Nanobody design against a Rho-binding antiterminator

An arginine, long and positively charged, stands out among the strands and loops of this site on the Rho-binding antiterminator from Thiomicrorhabdus. The binder is a nanobody. All structures here are computed, and every change in binding is a prediction rather than a measurement.

Target sequence: MPISCHLYDQLEIAAMHKRKLKLVFKDPNHPFHNRIVSVQDLQTRNSQEYALTENGETIALEGLDRLETVS

Starting nanobody: QVQLVESGGGLVQPGGSLRLSCAASGSAFSLLAMGWYRQAPGKQRELVAHINSSGSTNYADSVKGRFTISRDNAKNTVYLQMNSLKPEDTAVYYCNEVIFTGNGIRGYGGGGYGSWGQGTQVTVSS

In silico complex, binder last:
């Protein structure tokens, strides 16, 4: 299920500004739940969204609940 | 779309070595995290090694120290050097993308299910 347009826009803006974000997933067992990442790129494939991190990981964004900025 | 062709398999004695190749076609190969999977008869396909787009690698415990994954982005190719082969390594080996999900690591399973190659058979037998 695709993420909301709002979350996608937030990810896109953070990637453009090279800001770190905390990923908060609905499932706390998601390996990237509460992880702070720098998103290098976003990809959409078959209406599903993926984030490419600075460390070269590809993360399915299905189940992303919210983003938290890192001050 | 990315198309994948595995090669380099064969029959080898225990303790032997093989080098597998995975030729990818299409654009954006250098951005993908790539992995080698294997499937023995009657078993589920399992990830044995992967390499991120940055070059960082990870291995299943069963192959750690014996297998080495590498990539050549100029040739759109991923390699698996397999040393000290054991009969338990007998399987069809496939390459594909690696995606981190809430349900674990998977190959490209949602879109492009036809993107799995035919694989390359590795048989380790005396």
């Amino acid at each position: 299920m695709p993420i909301s347009c709002h979350l996608y826009d937030q990810l896109e803006i953070a990637a453009m500004h090279k800001r770190k974000l905390k990923l908060v997933f609905k499932d706390p067992n998601h390996p990237f739940h509460n992880r702070i990442v720098s998103v290098q790129d976003l990809q959409t494939r078959n209406s599903q969204e993926y984030a490419l991190t600075e460390n070269g990981e590809t993360i399915a964004l299905e189940g992303l609940d919210r983003l938290e900025t890192v001050s | 779309q990315v198309q994948l062709v595995e090669s380099g398999g064969g029959l080898v004695q225990p303790g032997g070595s093989l080098r597998l190749s995975c030729a990818a076609s299409g654009s954006a190969f250098s951005l993908l995290a790539m992995g080698w999977y294997r499937q023995a008869p009657g078993k589920q396909r399992e990830l044995v090694a992967h390499i991120n787009s940055s070059g960082s690698t990870n291995y299943a415990d069963s192959v750690k120290g014996r297998f080495t994954i590498s990539r050549d982005n100029a040739k759109n190719t991923v390699y698996l050097q397999m040393n000290s082969l054991k009969p338990e390594d007998t399987a069809v080996y496939y390459c594909n993308e690696v995606i981190f999900t809430g349900n674990g690591i998977r190959g490209y399973g949602g879109g492009g299910y036809g993107s799995w190659g035919q694989g390359t058979q590795v048989t380790v037998s005396s």

Residues are numbered sequentially along each chain, not by an antibody scheme. Replacements are always in the binder, and each mutant is made from and compared with the parent, the best design so far.

Q: In CDR3, Ile99 rests against target Tyr50 and Thr58, Thr101 against target Ala60, Arg106 hydrogen-bonds to that Tyr50, and Gly111 grazes target Asn46. What follows from Ile99→Arg, Thr101→Asn, Arg106→Met and Gly111→Arg?

A: Predicted binding is reduced, and the mutant cannot be placed reliably on the target. Putting a charge where isoleucine packs may be costly, but no replacement is isolated.

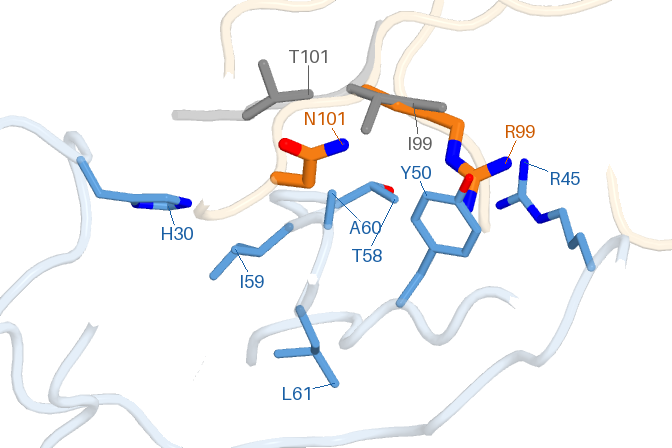
Ile99→Arg and Thr101→Asn overlaid on the parent's pose near target Tyr50, Thr58 and Ala60, with old side chains gray, new ones orange and target residues blue. Here and below, any dashes link polar atoms that lie close in one sampled model; only those that persist from model to model count as bonds in the text.

Q: Asn52 in CDR2 lies against target Gly56, Glu97 in CDR3 forms a salt bridge with target Arg45, and Thr101 meets target Ala60. How does Asn52→Leu with Glu97→Thr and Thr101→Arg fare?

A: The calculation disfavors it and finds no dependable pose. Threonine cannot supply the salt bridge, which is one plausible cause.

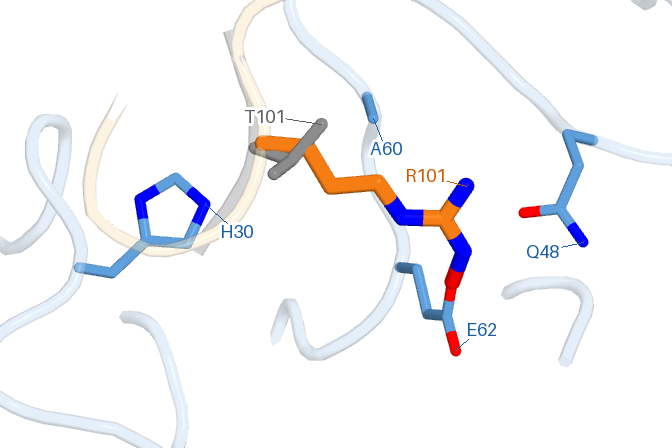
Thr101→Arg near target His30, Ala60 and Glu62.

Q: Ser54 in CDR2 hydrogen-bonds to the backbone of target Asn55. What does Ser54→Asp do?

A: Predicted binding is essentially unchanged, so the parent stays. Aspartate packs against that asparagine instead, suggesting that the hydrogen bond is replaceable.

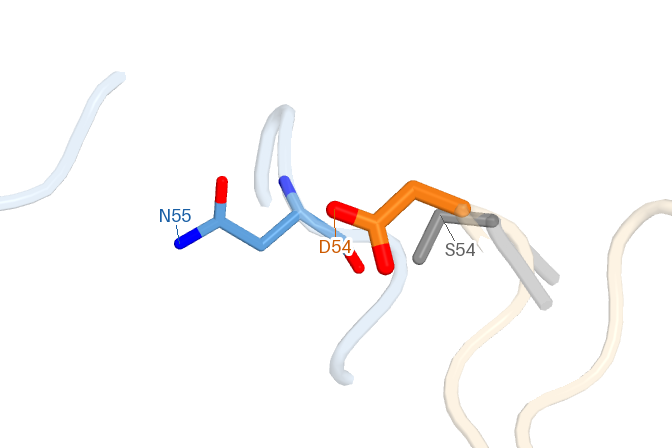
Ser54→Asp beside target Asn55.

Q: Gly110 in CDR3 makes no lasting contact with the target. What about Gly110→Leu?

A: Predicted binding is improved, and this mutant becomes the parent. Leucine makes no lasting contact either, but Ala33 in CDR1 gains a backbone hydrogen bond with target Gly56 and packs on target Glu57. Asn52 shifts from target Gly56 to Asn55, and Ser54 loses its hydrogen bond. The effect seems indirect, perhaps through restricting a glycine-rich loop.

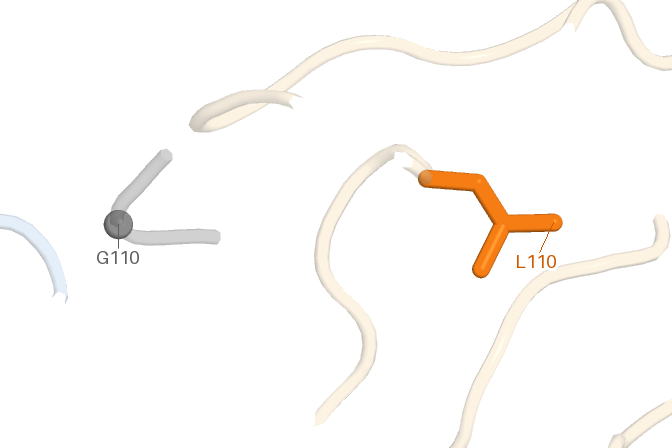
Gly110→Leu, with the old binder overlaid on the new pose and no target residue near enough to draw.

Q: Phe100 in CDR3 nestles against target Pro31, Phe32 and Glu57, and its backbone hydrogen-bonds with that of target Thr58 and Ala60. Gly107 and Tyr108 now have no persistent contacts. What comes of Phe100→Tyr, Gly107→Pro and Tyr108→Pro?

A: They are predicted to improve binding and are carried forward. Tyr100 keeps the phenylalanine's contacts and Pro108 brushes target Arg45, while Ala33 stops packing on target Glu57 and Tyr113 on target Arg45. The prolines may stiffen the loop, though the credit cannot be divided.

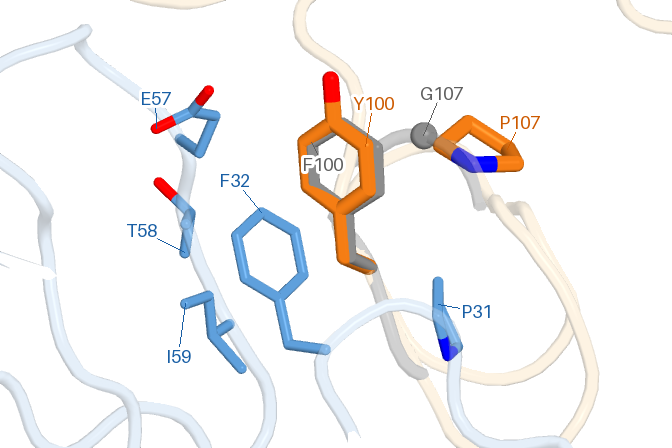
Phe100→Tyr and Gly107→Pro, with target Pro31, Phe32 and Glu57.

Q: In CDR1, Leu31 grazes target Gly56, and Leu32 grazes target Leu52, Gly56 and Thr58. Pro108 brushes target Arg45. How do Leu31→Phe, Leu32→Trp and Pro108→Phe fare?

A: Predicted binding is greatly reduced, with no trustworthy pose. The bulky rings may crowd the interface or reshape the loops.

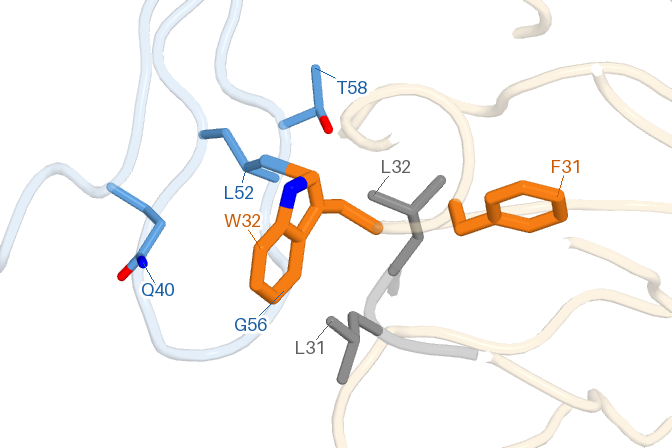
Leu31→Phe and Leu32→Trp near target Leu52, Gly56 and Thr58.

Q: Thr101 sits against target Ala60. What is the effect of Thr101→Ser?

A: Predicted binding is about the same, and the parent is retained. Serine lightly touches target His30, Pro31 and Ala60, so threonine's methyl group appears dispensable.

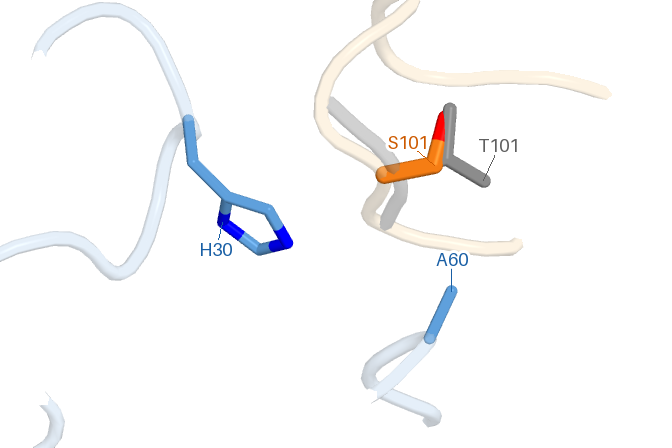
Thr101→Ser near target His30 and Ala60.

Q: Leu32 lightly touches target Leu52, Gly56 and Thr58. What does Leu32→Thr do?

A: It is predicted to impair binding severely. Threonine reaches only target Gly56, although Ser53 in CDR2 gains a hydrogen bond to that glycine's backbone. Such light contacts hardly explain the loss; leucine's size and shape may help seat CDR1.

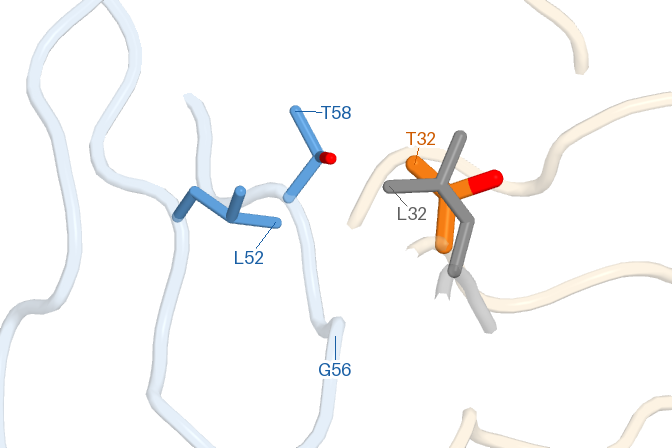
Leu32→Thr near target Leu52, Gly56 and Thr58.

Q: Ser54 now just grazes target Asn55, Thr101 meets target Ala60, and Arg106 and Gly114 in CDR3 have no stable contacts. What follows from Ser54→Gly, Thr101→Ser, Arg106→Glu and Gly114→Ala?

A: The calculation favors this mutant, making it the parent. Gly54 still grazes target Asn55, Ser101 brushes target His30, Pro31 and Ala60, and positions 106 and 114 remain without stable contacts. Leu110 now packs on target Asn46. Since Thr101→Ser alone was neutral, the gain probably involves the other replacements, perhaps through loop shape or charge.

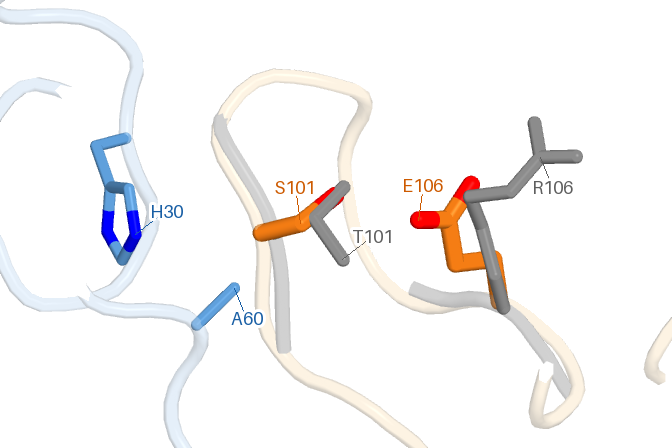
Thr101→Ser and Arg106→Glu, with target His30 and Ala60.

Q: Ser53 hydrogen-bonds to the backbone of target Asn55 through both backbone and side chain. Ser101 brushes target His30, Pro31 and Ala60, and Gly104 that same proline. Tyr113 hydrogen-bonds to target Gln43 and lies against it and Arg45. What about Ser53→Glu, Ser101→Asn, Gly104→Asn and Tyr113→Phe?

A: Predicted binding is sharply reduced, and the pose is uncertain. Two hydrogen-bonding hydroxyls, at 53 and 113, disappear together, which may contribute.

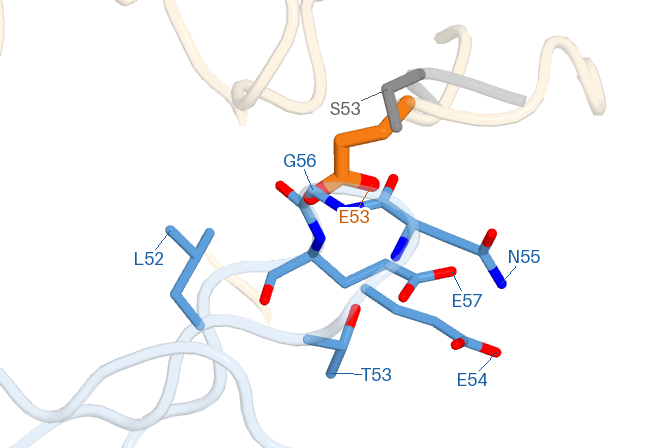
Ser53→Glu overlaid on the parent's pose near target Glu54, Asn55 and Gly56.

Q: Leu110 rests on target Asn46. What does Leu110→Val do?

A: It leaves predicted binding much as it was and is not adopted. Valine makes the same contact, so a smaller aliphatic side chain seems sufficient.

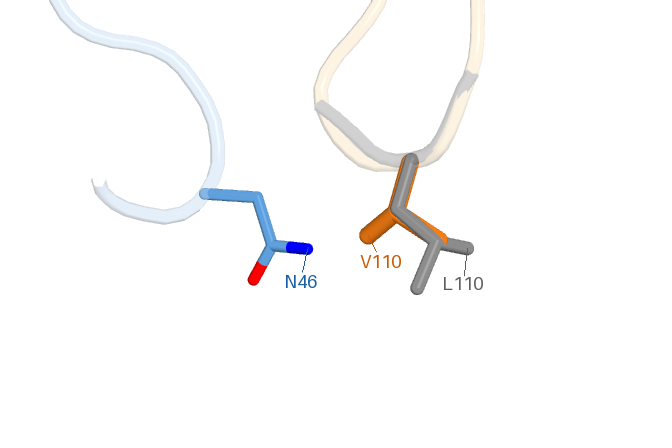
Leu110→Val beside target Asn46.

Q: Glu97 forms its salt bridge with target Arg45. How does Glu97→Gln fare?

A: The calculation strongly disfavors it. Glutamine hydrogen-bonds to target Thr58 instead, and the Leu110 backbone gains a hydrogen bond to target Asn46. Because glutamine is nearly the same size but neutral, the lost charge pairing is the likely cause.

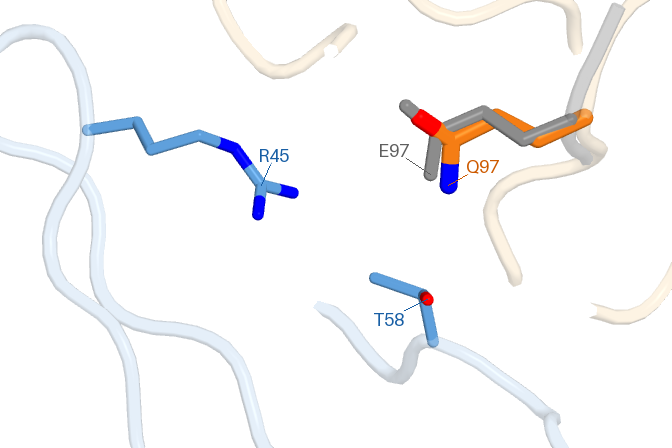
Glu97→Gln with target Arg45 and Thr58.

Q: Ala33 shares a backbone hydrogen bond with target Gly56, and Leu110 meets target Asn46. Tyr100 packs on target Pro31, Phe32 and Glu57 while pairing with the backbone of Thr58 and Ala60. What comes of Ala33→Asp, Tyr100→Arg and Leu110→Val?

A: Predicted binding is greatly reduced, and no convincing pose emerges. Valine was tolerated alone, so suspicion falls on the other replacements: arginine removes the packing ring, and aspartate may bring negative charge near target Glu57.

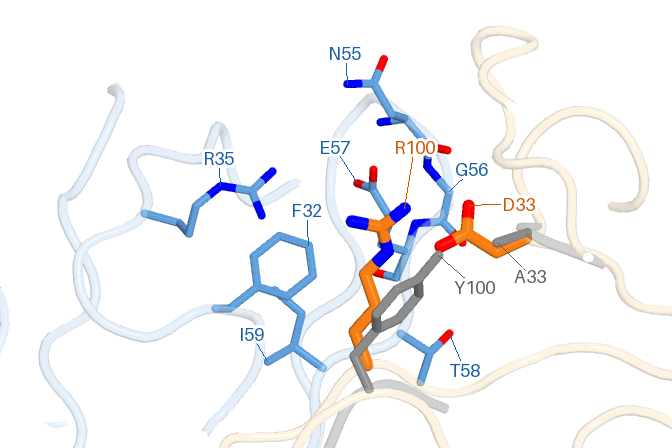
Tyr100→Arg and Ala33→Asp overlaid on the parent's pose near target Phe32, Gly56 and Glu57.

Q: Leu32 grazes target Leu52, Gly56 and Thr58, Ser101 brushes target His30, Pro31 and Ala60, and Leu110 rests on target Asn46. What follows from Leu32→Phe, Ser101→Thr and Leu110→Gly?

A: Together they are predicted to impair binding markedly. Phe32 packs on target Leu52 and Thr101 on target Ala60, while the Gly110 backbone hydrogen-bonds to target Asn46 and Ser53 to the backbone of target Gly56. However, Asn52 loses its packing on target Glu57, and Tyr100 on target Pro31. Undoing the earlier gain at 110 or altering the fit at 32 could be responsible.

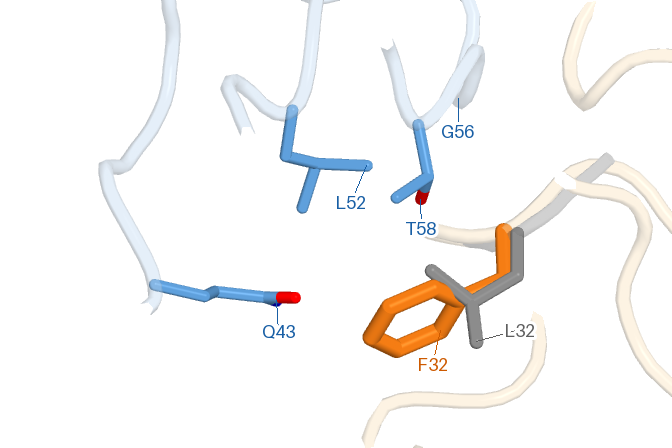
Leu32→Phe near target Leu52, Gly56 and Thr58.

Q: Gly112 in CDR3 just reaches target Arg45. What does Gly112→Asn do?

A: Predicted binding is reduced. Asparagine grazes the same arginine, so contacts offer no explanation; the loop may need glycine's flexibility here.

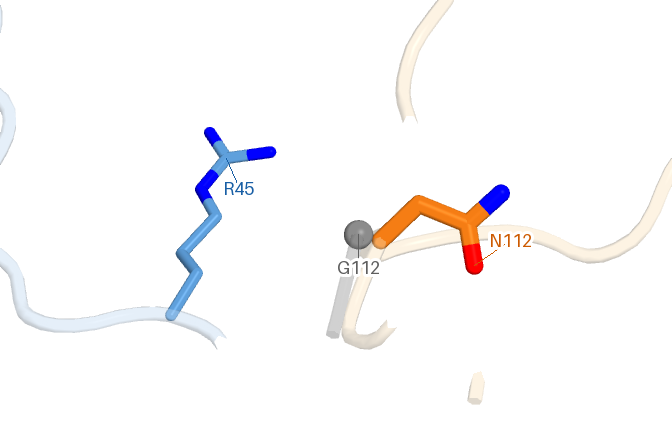
Gly112→Asn beside target Arg45.

Q: Tyr100 lies against target Pro31, Phe32 and Glu57 and pairs with the backbone of Thr58 and Ala60. Ser101 brushes target His30, Pro31 and Ala60, Leu110 meets target Asn46, and Tyr113 engages target Gln43 and Arg45. How do Tyr100→Ser, Ser101→Ala, Leu110→Phe and Tyr113→Leu fare?

A: They are heavily disfavored by the calculation, which yields no reliable pose. Losing both aromatic contacts is a plausible cause, though neither is tested alone.

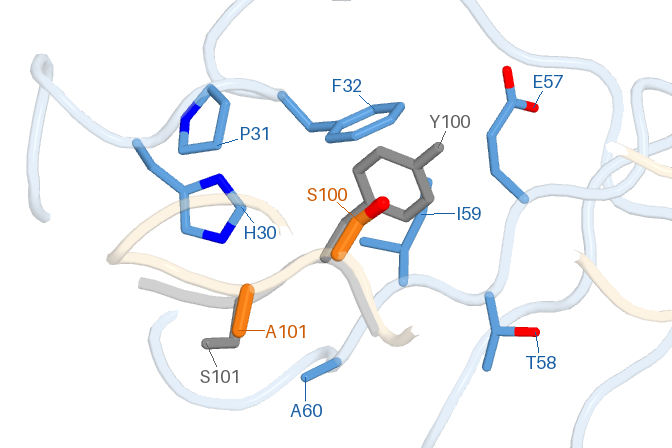
Tyr100→Ser and Ser101→Ala near target Pro31, Phe32, Glu57 and Ala60.

The best design is the last parent, carrying Ser54→Gly, Phe100→Tyr, Thr101→Ser, Arg106→Glu, Gly107→Pro, Tyr108→Pro, Gly110→Leu and Gly114→Ala. Its predicted binding is greatly improved over the start, and its interface is modelled with confidence.

Final nanobody: QVQLVESGGGLVQPGGSLRLSCAASGSAFSLLAMGWYRQAPGKQRELVAHINSGGSTNYADSVKGRFTISRDNAKNTVYLQMNSLKPEDTAVYYCNEVIYSGNGIEPPGLGGYASWGQGTQVTVSS

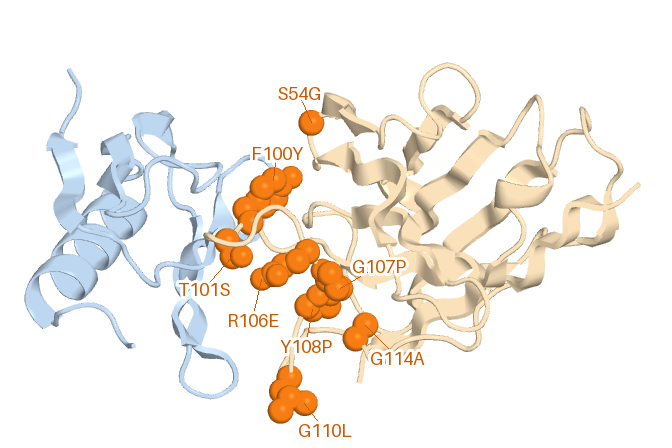
The final complex, target pale blue and binder pale orange, with side chains that differ from the start as orange spheres.

The predictions favor a negative charge at binder position 97, facing target Arg45, and an aromatic ring at 100 against target Pro31, Phe32 and Glu57, with its backbone paired to target Thr58 and Ala60. They also favor leucine at 32, leucine or valine at 110 by target Asn46, serine or threonine at 101, and glycine at 112.

The modelled interface further rests on Ile99 against target Tyr50 and Thr58, Tyr113 against target Gln43 and Arg45, and hydrogen bonds from Ala33, Asn52 and Ser53 to the target's Asn55–Glu57 stretch, although these residues were changed only in combinations. The calculation argues against neutralizing Glu97 or shrinking Leu32 to threonine and, less certainly, against adding bulk to CDR1 or giving up the rings at 100 and 113.